# Mutating a minibinder against a MoaD/ThiS family protein

Our starting design was a helical minibinder of 94 residues, modelled against a MoaD/ThiS family protein from the TACK group, possibly just one domain of it.

Target sequence: MDMKKDTLLQRGVVRVVISGPLRLILGKEIIIDYNDGITIHDIVNQLSKLYNEKTGRGHNKFSDLLNQLIIYINGNRWDKKTYLKIDRDTRIDIIHIINGG

Starting binder: SKEEKLFRARYKIVKVLVKKIEKNLSGIPELINLIKDMDEDDKAEFALFALHQVKNPKVLKEVAKELIKEFKNPDIKQVLKNFMEDKLKELKAQ

Structure prediction before any mutation:
Amino acid sequence: MDMKKDTLLQRGVVRVVISGPLRLILGKEIIIDYNDGITIHDIVNQLSKLYNEKTGRGHNKFSDLLNQLIIYINGNRWDKKTYLKIDRDTRIDIIHIINGG
Amino acid sequence: SKEEKLFRARYKIVKVLVKKIEKNLSGIPELINLIKDMDEDDKAEFALFALHQVKNPKVLKEVAKELIKEFKNPDIKQVLKNFMEDKLKELKAQ
């Protein structure tokens, strides 16, 4: 019966907020369910999966796009290498840089 | 969609305002007025786009300072600050 209490409790979320042209593909905001032990790499993998679903096949790999992104975790820039556990209710900002000028 | 067309029109307006601000910092209030009533995530979108458009490091610092004041969320303030600092490093490397 203790399991019913846990299922009724809000587990928290991770908010991914997107700026730049990537917003047209993934939307302004992606809400990811928090799970204990979730990492920034897990978040990126979920975004990659969604990106591939929306763009279809070809050479539009999310890994190639990742080099154009700046990623902030609660306002702090991620180096795209370090494995970081993501805390409950973390805000992730993904900024897609357009070189237009 | 109408929403997408509105966002695109605002990008064009932001580009024009940044060009004006590069000539005269007194243009900053116009940029602020354009975005002040948006929700914080939309304000951040246009604020980041504006900072990306600035090419003069001195102007970049002033625009970032004024834009940061428009936000309550400390995470967004930090994103804007760090984005400005990254842009400054980029401009110094040229």
């Amino acid at each position: 019966m203790d399991m019913k209490k846990d299922t009724l409790l809000q587990r928290g979320v991770v908010r991914v907020v997107i700026s730049g042209p990537l917003r047209l593909i993934l939307g302004k905001e992606i809400i990811i369910d928090y799970n204990d032990g979730i990492t920034i790499h897990d978040i990126v993998n979920q975004l990659s999966k969604l990106y591939n679903e929306k763009t279809g096949r070809g050479h539009n790999k999310f890994s190639d796009l990742l080099n154009q992104l700046i990623i902030y975790i609660n306002g702090n820039r991620w180096d795209k290498k370090t494995y970081l556990k993501i805390d409950r209710d973390t805000r992730i900002d993904i900024i897609h840089i357009i070189n237009g000028g | 969609s109408k929403e997408e067309k509105l966002f695109r029109a605002r990008y064009k307006i932001v580009k024009v305002l940044v060009k004006k601000i590069e000539k005269n910092l007194s243009g900053i209030p116009e940029l602020i007025n354009l975005i002040k009533d948006m929700d914080e995530d939309d304000k951040a979108e246009f604020a980041l786009f504006a900072l990306h458009q600035v090419k003069n490091p001195k102007v970049l610092k002033e625009v970032a300072k004024e834009l940061i004041k428009e936000f309550k969320n400390p995470d967004i303030k930090q994103v804007l600050k760090n984005f400005m600092e990254d842009k400054l490093k980029e401009l110094k490397a040229q």

The binder lay with its third and fifth helices across the target's strands and neighboring loops. Its acids D39, D41, D42 and E45 faced the target's basic R15, R23, K28 and R91, while its L48, H52 and F83 covered a patch formed by the target's I70, I95 and I97.

Every structure and outcome here came from computation, and none was checked at the bench. Each mutant was built on the best design so far, which I'll call the template. Mutations always refer to the binder.

## Q78K

We began on helix 5, where Q78 rested against the target's G75. With lysine there, the prediction was plainly enhanced binding. K78 kept that contact and hydrogen-bonded to the backbone of the target's N74, so its longer reach probably helped. This mutant became the template.

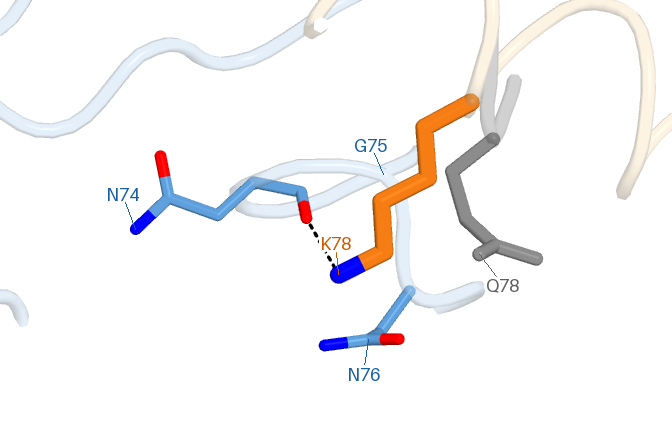
Q78K beside target N74, G75 and N76, with the old side chain gray, the new one orange and target residues blue. Only one of the repeated predictions is pictured each time, with dashes for its possible hydrogen bonds; the description keeps to bonds found in a majority of the models.

## N24D

N24 sat in a binder loop, without lasting contact with the target. Relative to the template, N24D gave an equivalent predicted binder. The aspartate found no partner either, and we kept asparagine.

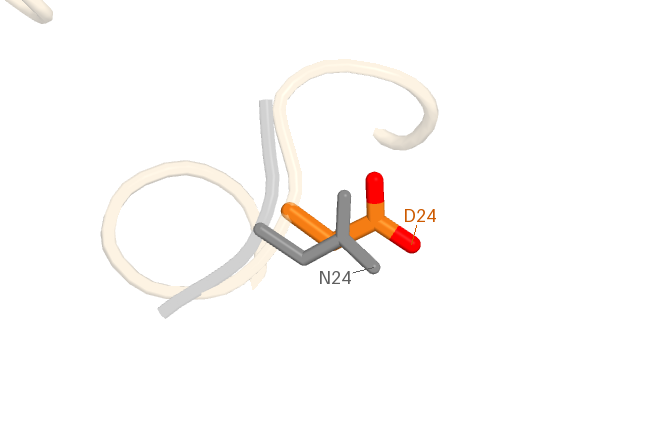
N24D, with no target residue close enough to draw.

## N56S

N56 was another loop residue away from the interface. For predicted binding, N56S was neutral. Serine stayed just as detached, so the template stood.

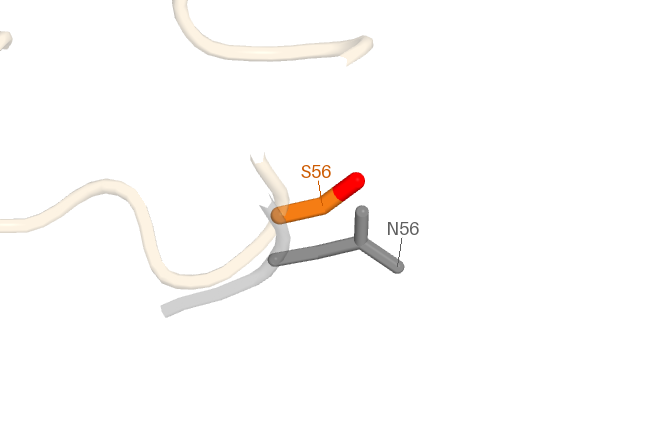
N56S, with no target residue within drawing range.

## E45D

On helix 3, E45 touched the target's S19, hydrogen-bonded to the G20 backbone and formed a salt bridge with R23. We shortened it to aspartate, and a large predicted gain followed. D45 kept those interactions and also lay against R23. Such similar contacts hardly explain the size of the gain, though a shorter acid may fit this spot with less strain. We carried D45 forward.

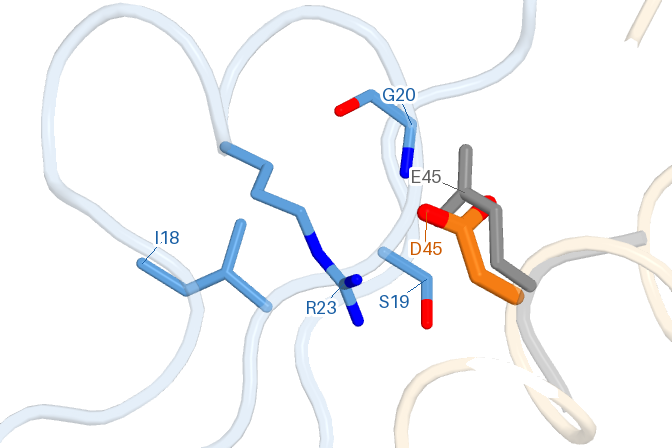
E45D with target I18, S19, G20 and R23.

## D42Y

Nearby on helix 3, D42 formed salt bridges with the target's R23 and K28. D42Y made a far poorer predicted binder than the template. Tyrosine leaned on R23 but could replace neither bridge, and the binder's D39 and D41 lost their bridges to K28 and R15 too. The charge here seemed to steady the whole acidic cluster, and D42 stayed.

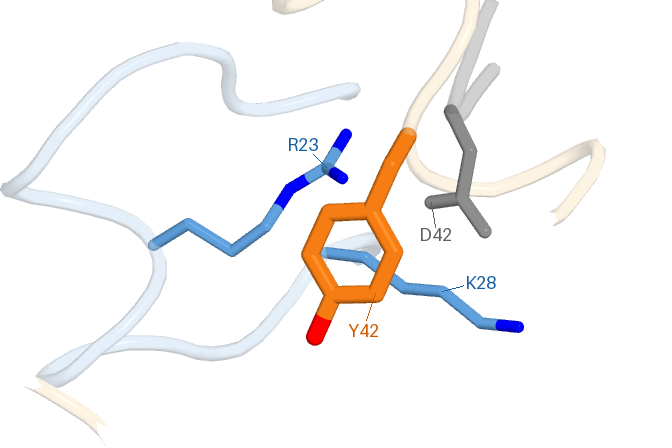
D42Y with target R23 and K28.

## D45Y

Next we put tyrosine in place of D45, which engaged the target's S19, G20 and R23. For modelled binding, this was severely detrimental. The ring spread from S19 and P21 across to I95 and I97, and hydrogen-bonded to the H96 backbone. But the R23 bridge vanished, and the binder's D41 lost hold of R15 and V17. Extra surface apparently could not pay for lost charge pairing, so we kept aspartate.

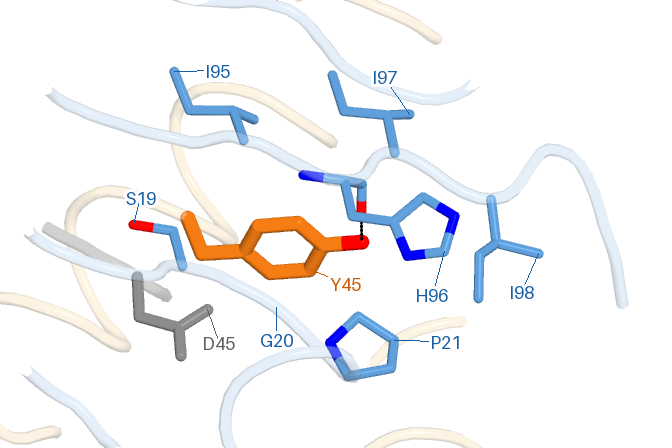
D45Y with target S19, G20, P21 and I95 through I98.

## E4I

On helix 1, E4 lay against the target's L24. Switching to isoleucine had no net effect on predicted binding. I4 only grazed L24, so its hydrophobicity probably went unused. The template was unchanged.

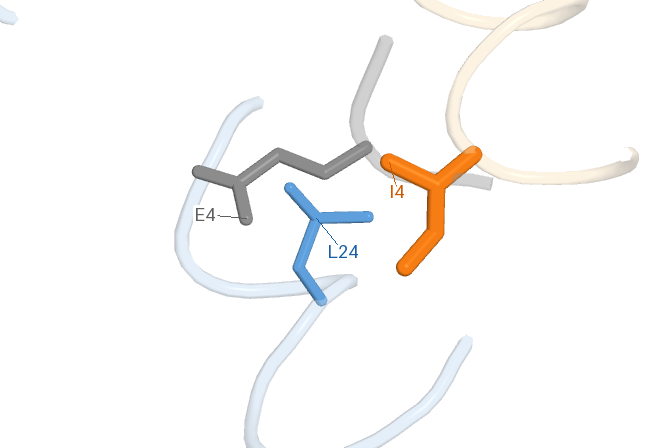
E4I with target L24.

## E3M

Its neighbor E3 had no persistent target contact. E3M left the binder about level with the template in the predictions. Methionine did not engage the target either, and was not kept.

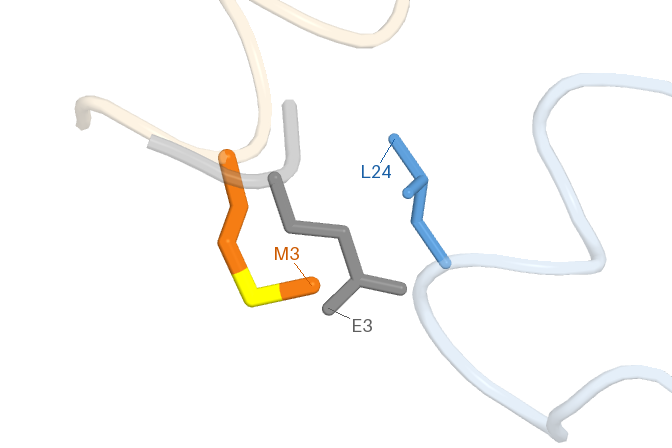
E3M with target L24.

## D75K

Back on helix 5, D75 merely brushed the target's N74, G75 and R91. Reversing its charge with lysine was plainly beneficial for predicted binding. K75 lay along N74 and R91, hydrogen-bonding to N74 and to the backbone of D89. A long hydrogen-bond donor likely reached partners that the short acid could not. The binder's D86 lost its hydrogen bond to the target's Y72, but this mutant still became the template.

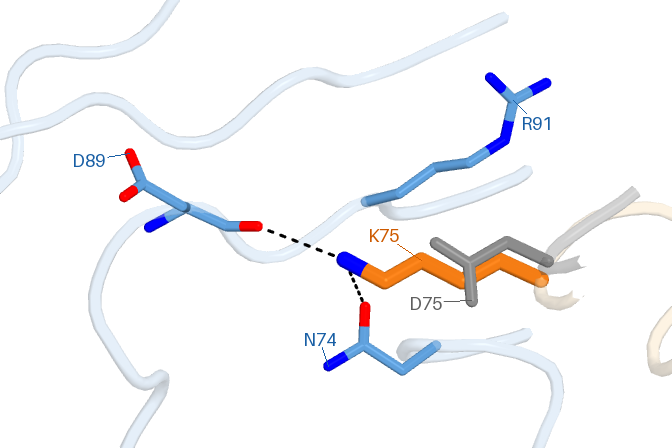
D75K with target N74, D89 and R91.

## L48I

L48, on helix 3, sat against the target's I95. Exchanging it for isoleucine produced no clear change in predicted binding. I48 held the same contact, although the binder's F83 lost its touch on I95 and its backbone hydrogen bond to Y72. Either aliphatic shape seemed acceptable, and leucine stayed.

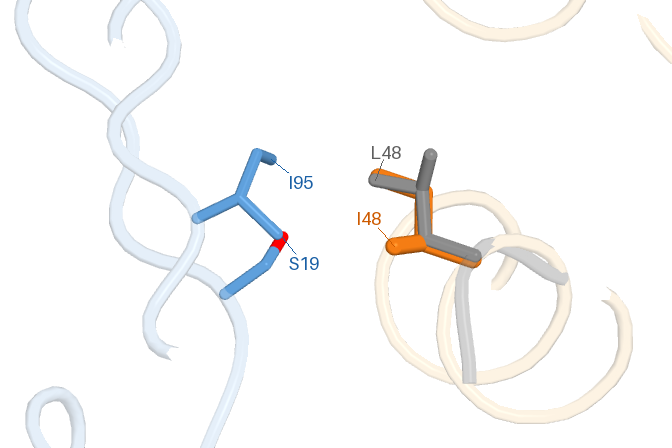
L48I with target S19 and I95.

## D86E

D86, on helix 5, formed a salt bridge with the target's R77. Against the template, D86E was predicted to bind about equally well. Glutamate kept the bridge and added a hydrogen bond to Y72, while the binder's F49 slipped off I98. The length of this acid appeared to matter little, and we retained D86.

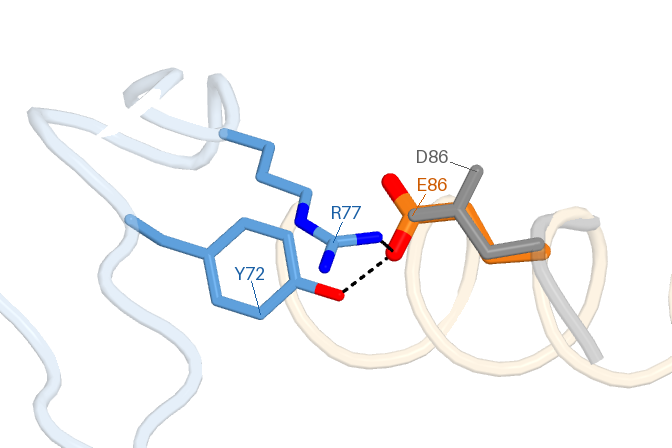
D86E with target Y72 and R77.

## D45E

We then restored glutamate at position 45, where aspartate met the target's S19, G20 and R23. This was strongly detrimental to predicted binding. E45 made the very same contacts, but the binder's Y11 lost its hydrogen bond to the G20 backbone and F49 lost I98. Perhaps the extra methylene disturbed how the surrounding helices sat. D45 remained.

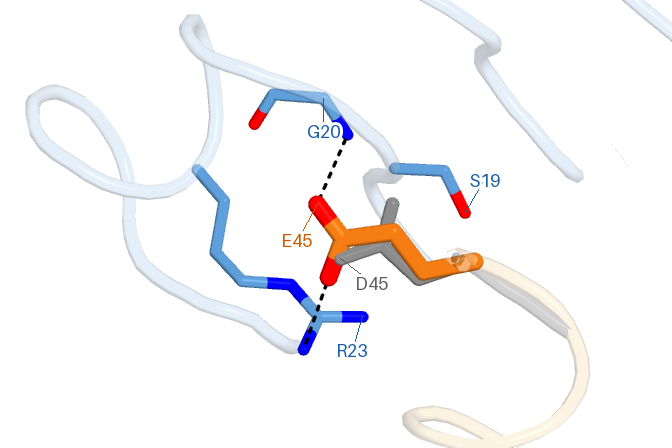
D45E with target S19, G20 and R23.

## D45Y, with K75 present

Tyrosine again replaced D45, the partner of the target's R23, now on the template carrying K75. What followed was a large predicted impairment. The ring again reached I95, I97 and the H96 backbone, and gave up R23. The binder's F7, Y11 and F49 lost contacts with L24, G20 and I98, respectively, suggesting that bulk here unsettled the neighbors. We kept the template.

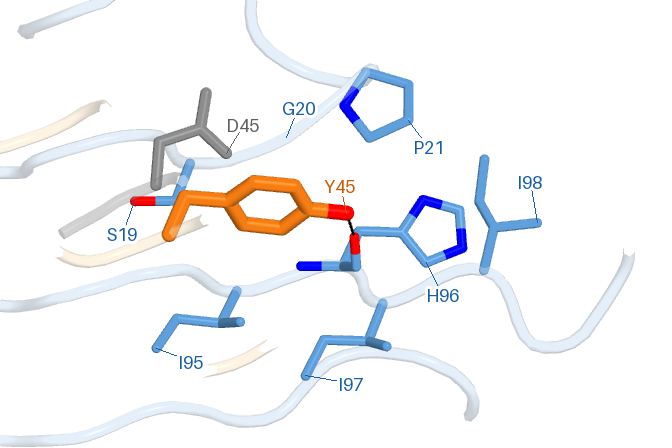
D45Y in the K75 background, with target S19, G20, P21 and I95 through I98.

## D41Q

D41, on helix 3, bridged the target's R15 and R91, touched V17 and K28, and made a backbone hydrogen bond to R23. D41Q gave a plainly poorer predicted binder. Glutamine kept V17 and hydrogen-bonded to the target's E29, but that evidently did not make up for the lost salt bridges. D41 stayed.

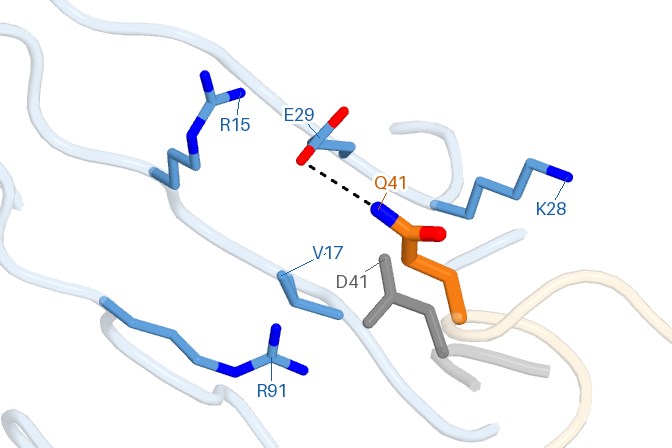
D41Q with target R15, V17, K28, E29 and R91.

## K15T

K15, on helix 1, only skimmed the target's terminal G100 and G101. For computed binding, K15T was neutral. Threonine made no lasting contact, suggesting that the lysine had contributed little. The template stood.

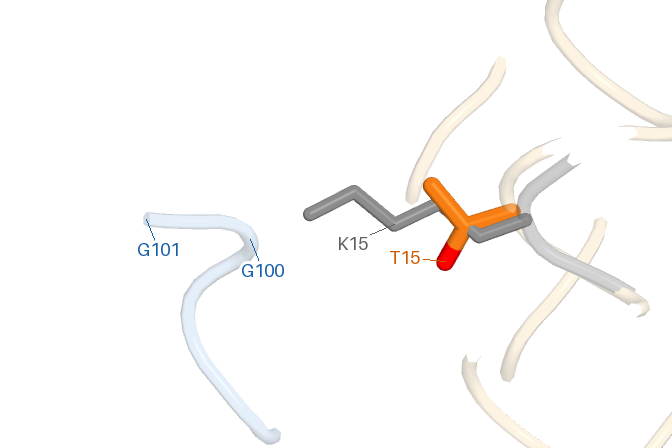
K15T with target G100 and G101.

## K15R

We also changed K15, at the fringe of those glycines, to arginine. No net effect on binding was predicted. Arginine did not settle on the target, and the binder's Y11 and F49 left I98 without apparent cost. We kept lysine.

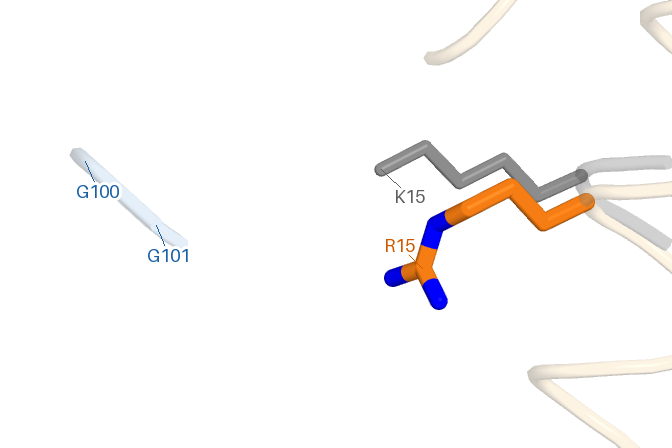
K15R with target G100 and G101.

## V79I

On helix 5, V79 nestled against the target's Y72 and D93. V79I made the binder plainly poorer than the template in the predictions. Isoleucine kept both contacts and added G75, but the binder's K75 lost its hydrogen bond to D89, and F83 its bond to Y72. The added carbon may have crowded a snug site, and valine stayed.

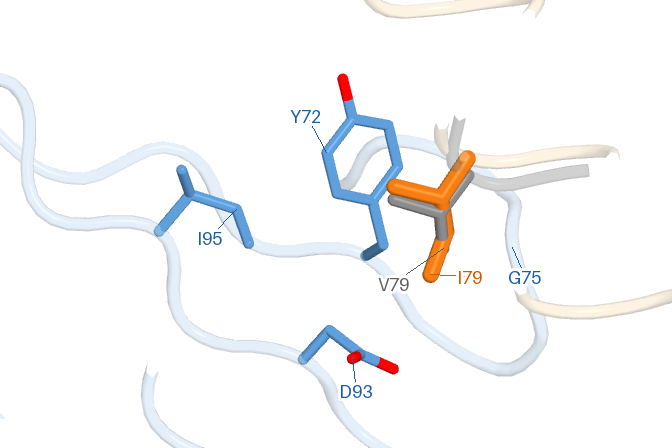
V79I with target Y72, G75, D93 and I95.

## D86N

D86 was still paired with the target's R77 when we swapped it for asparagine. For predicted binding, this was highly detrimental. N86, similar in size but uncharged, scarcely reached R77. Since glutamate had been tolerated, the negative charge was probably what counted. We kept D86.

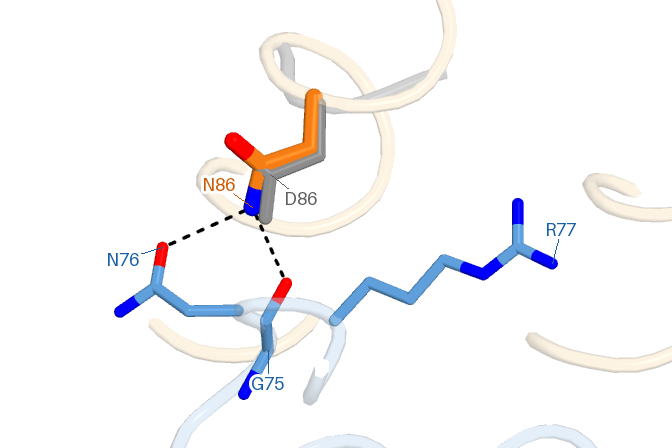
D86N with target G75, N76 and R77, the old binder overlaid on the new pose.

## What this target wants

The best design carried E45D+D75K+Q78K. It was predicted to bind far better than the starting design, with a confidently modelled interface.

Final binder: SKEEKLFRARYKIVKVLVKKIEKNLSGIPELINLIKDMDEDDKADFALFALHQVKNPKVLKEVAKELIKEFKNPKIKKVLKNFMEDKLKELKAQ

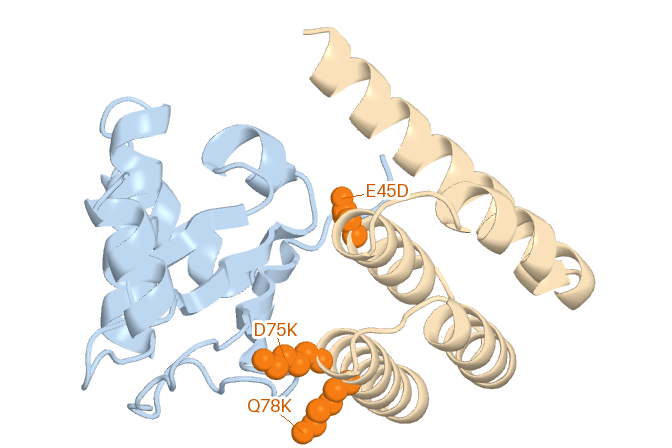
The final complex, with the target pale blue, the binder pale orange and side chains that differ from the start as orange spheres.

So what did the predictions favor? Above all, they favored acids facing the target's basic residues: binder D41 at R15 and R91, D42 at R23 and K28, D45 at R23, and D86 at R77. Position 45 called specifically for the short aspartate, whereas position 86 accepted either acid.

Near the target's N74 loop, they favored long hydrogen-bond donors, the lysines at 75 and 78, the latter reaching N76 in the final model. They preferred compact valine at 79 and accepted leucine or isoleucine at 48. The binder's F83 covered the target's I70, Y72, I95 and I97, while F7 met L24 and Y11 and F49 met I98, though these aromatics were never varied.

The models argued against neutralizing the interface acids or adding bulk at 45 or 79, even when new contacts appeared. The substitutions tried at the peripheral binder positions 3, 4, 15, 24 and 56 offered no predicted gain.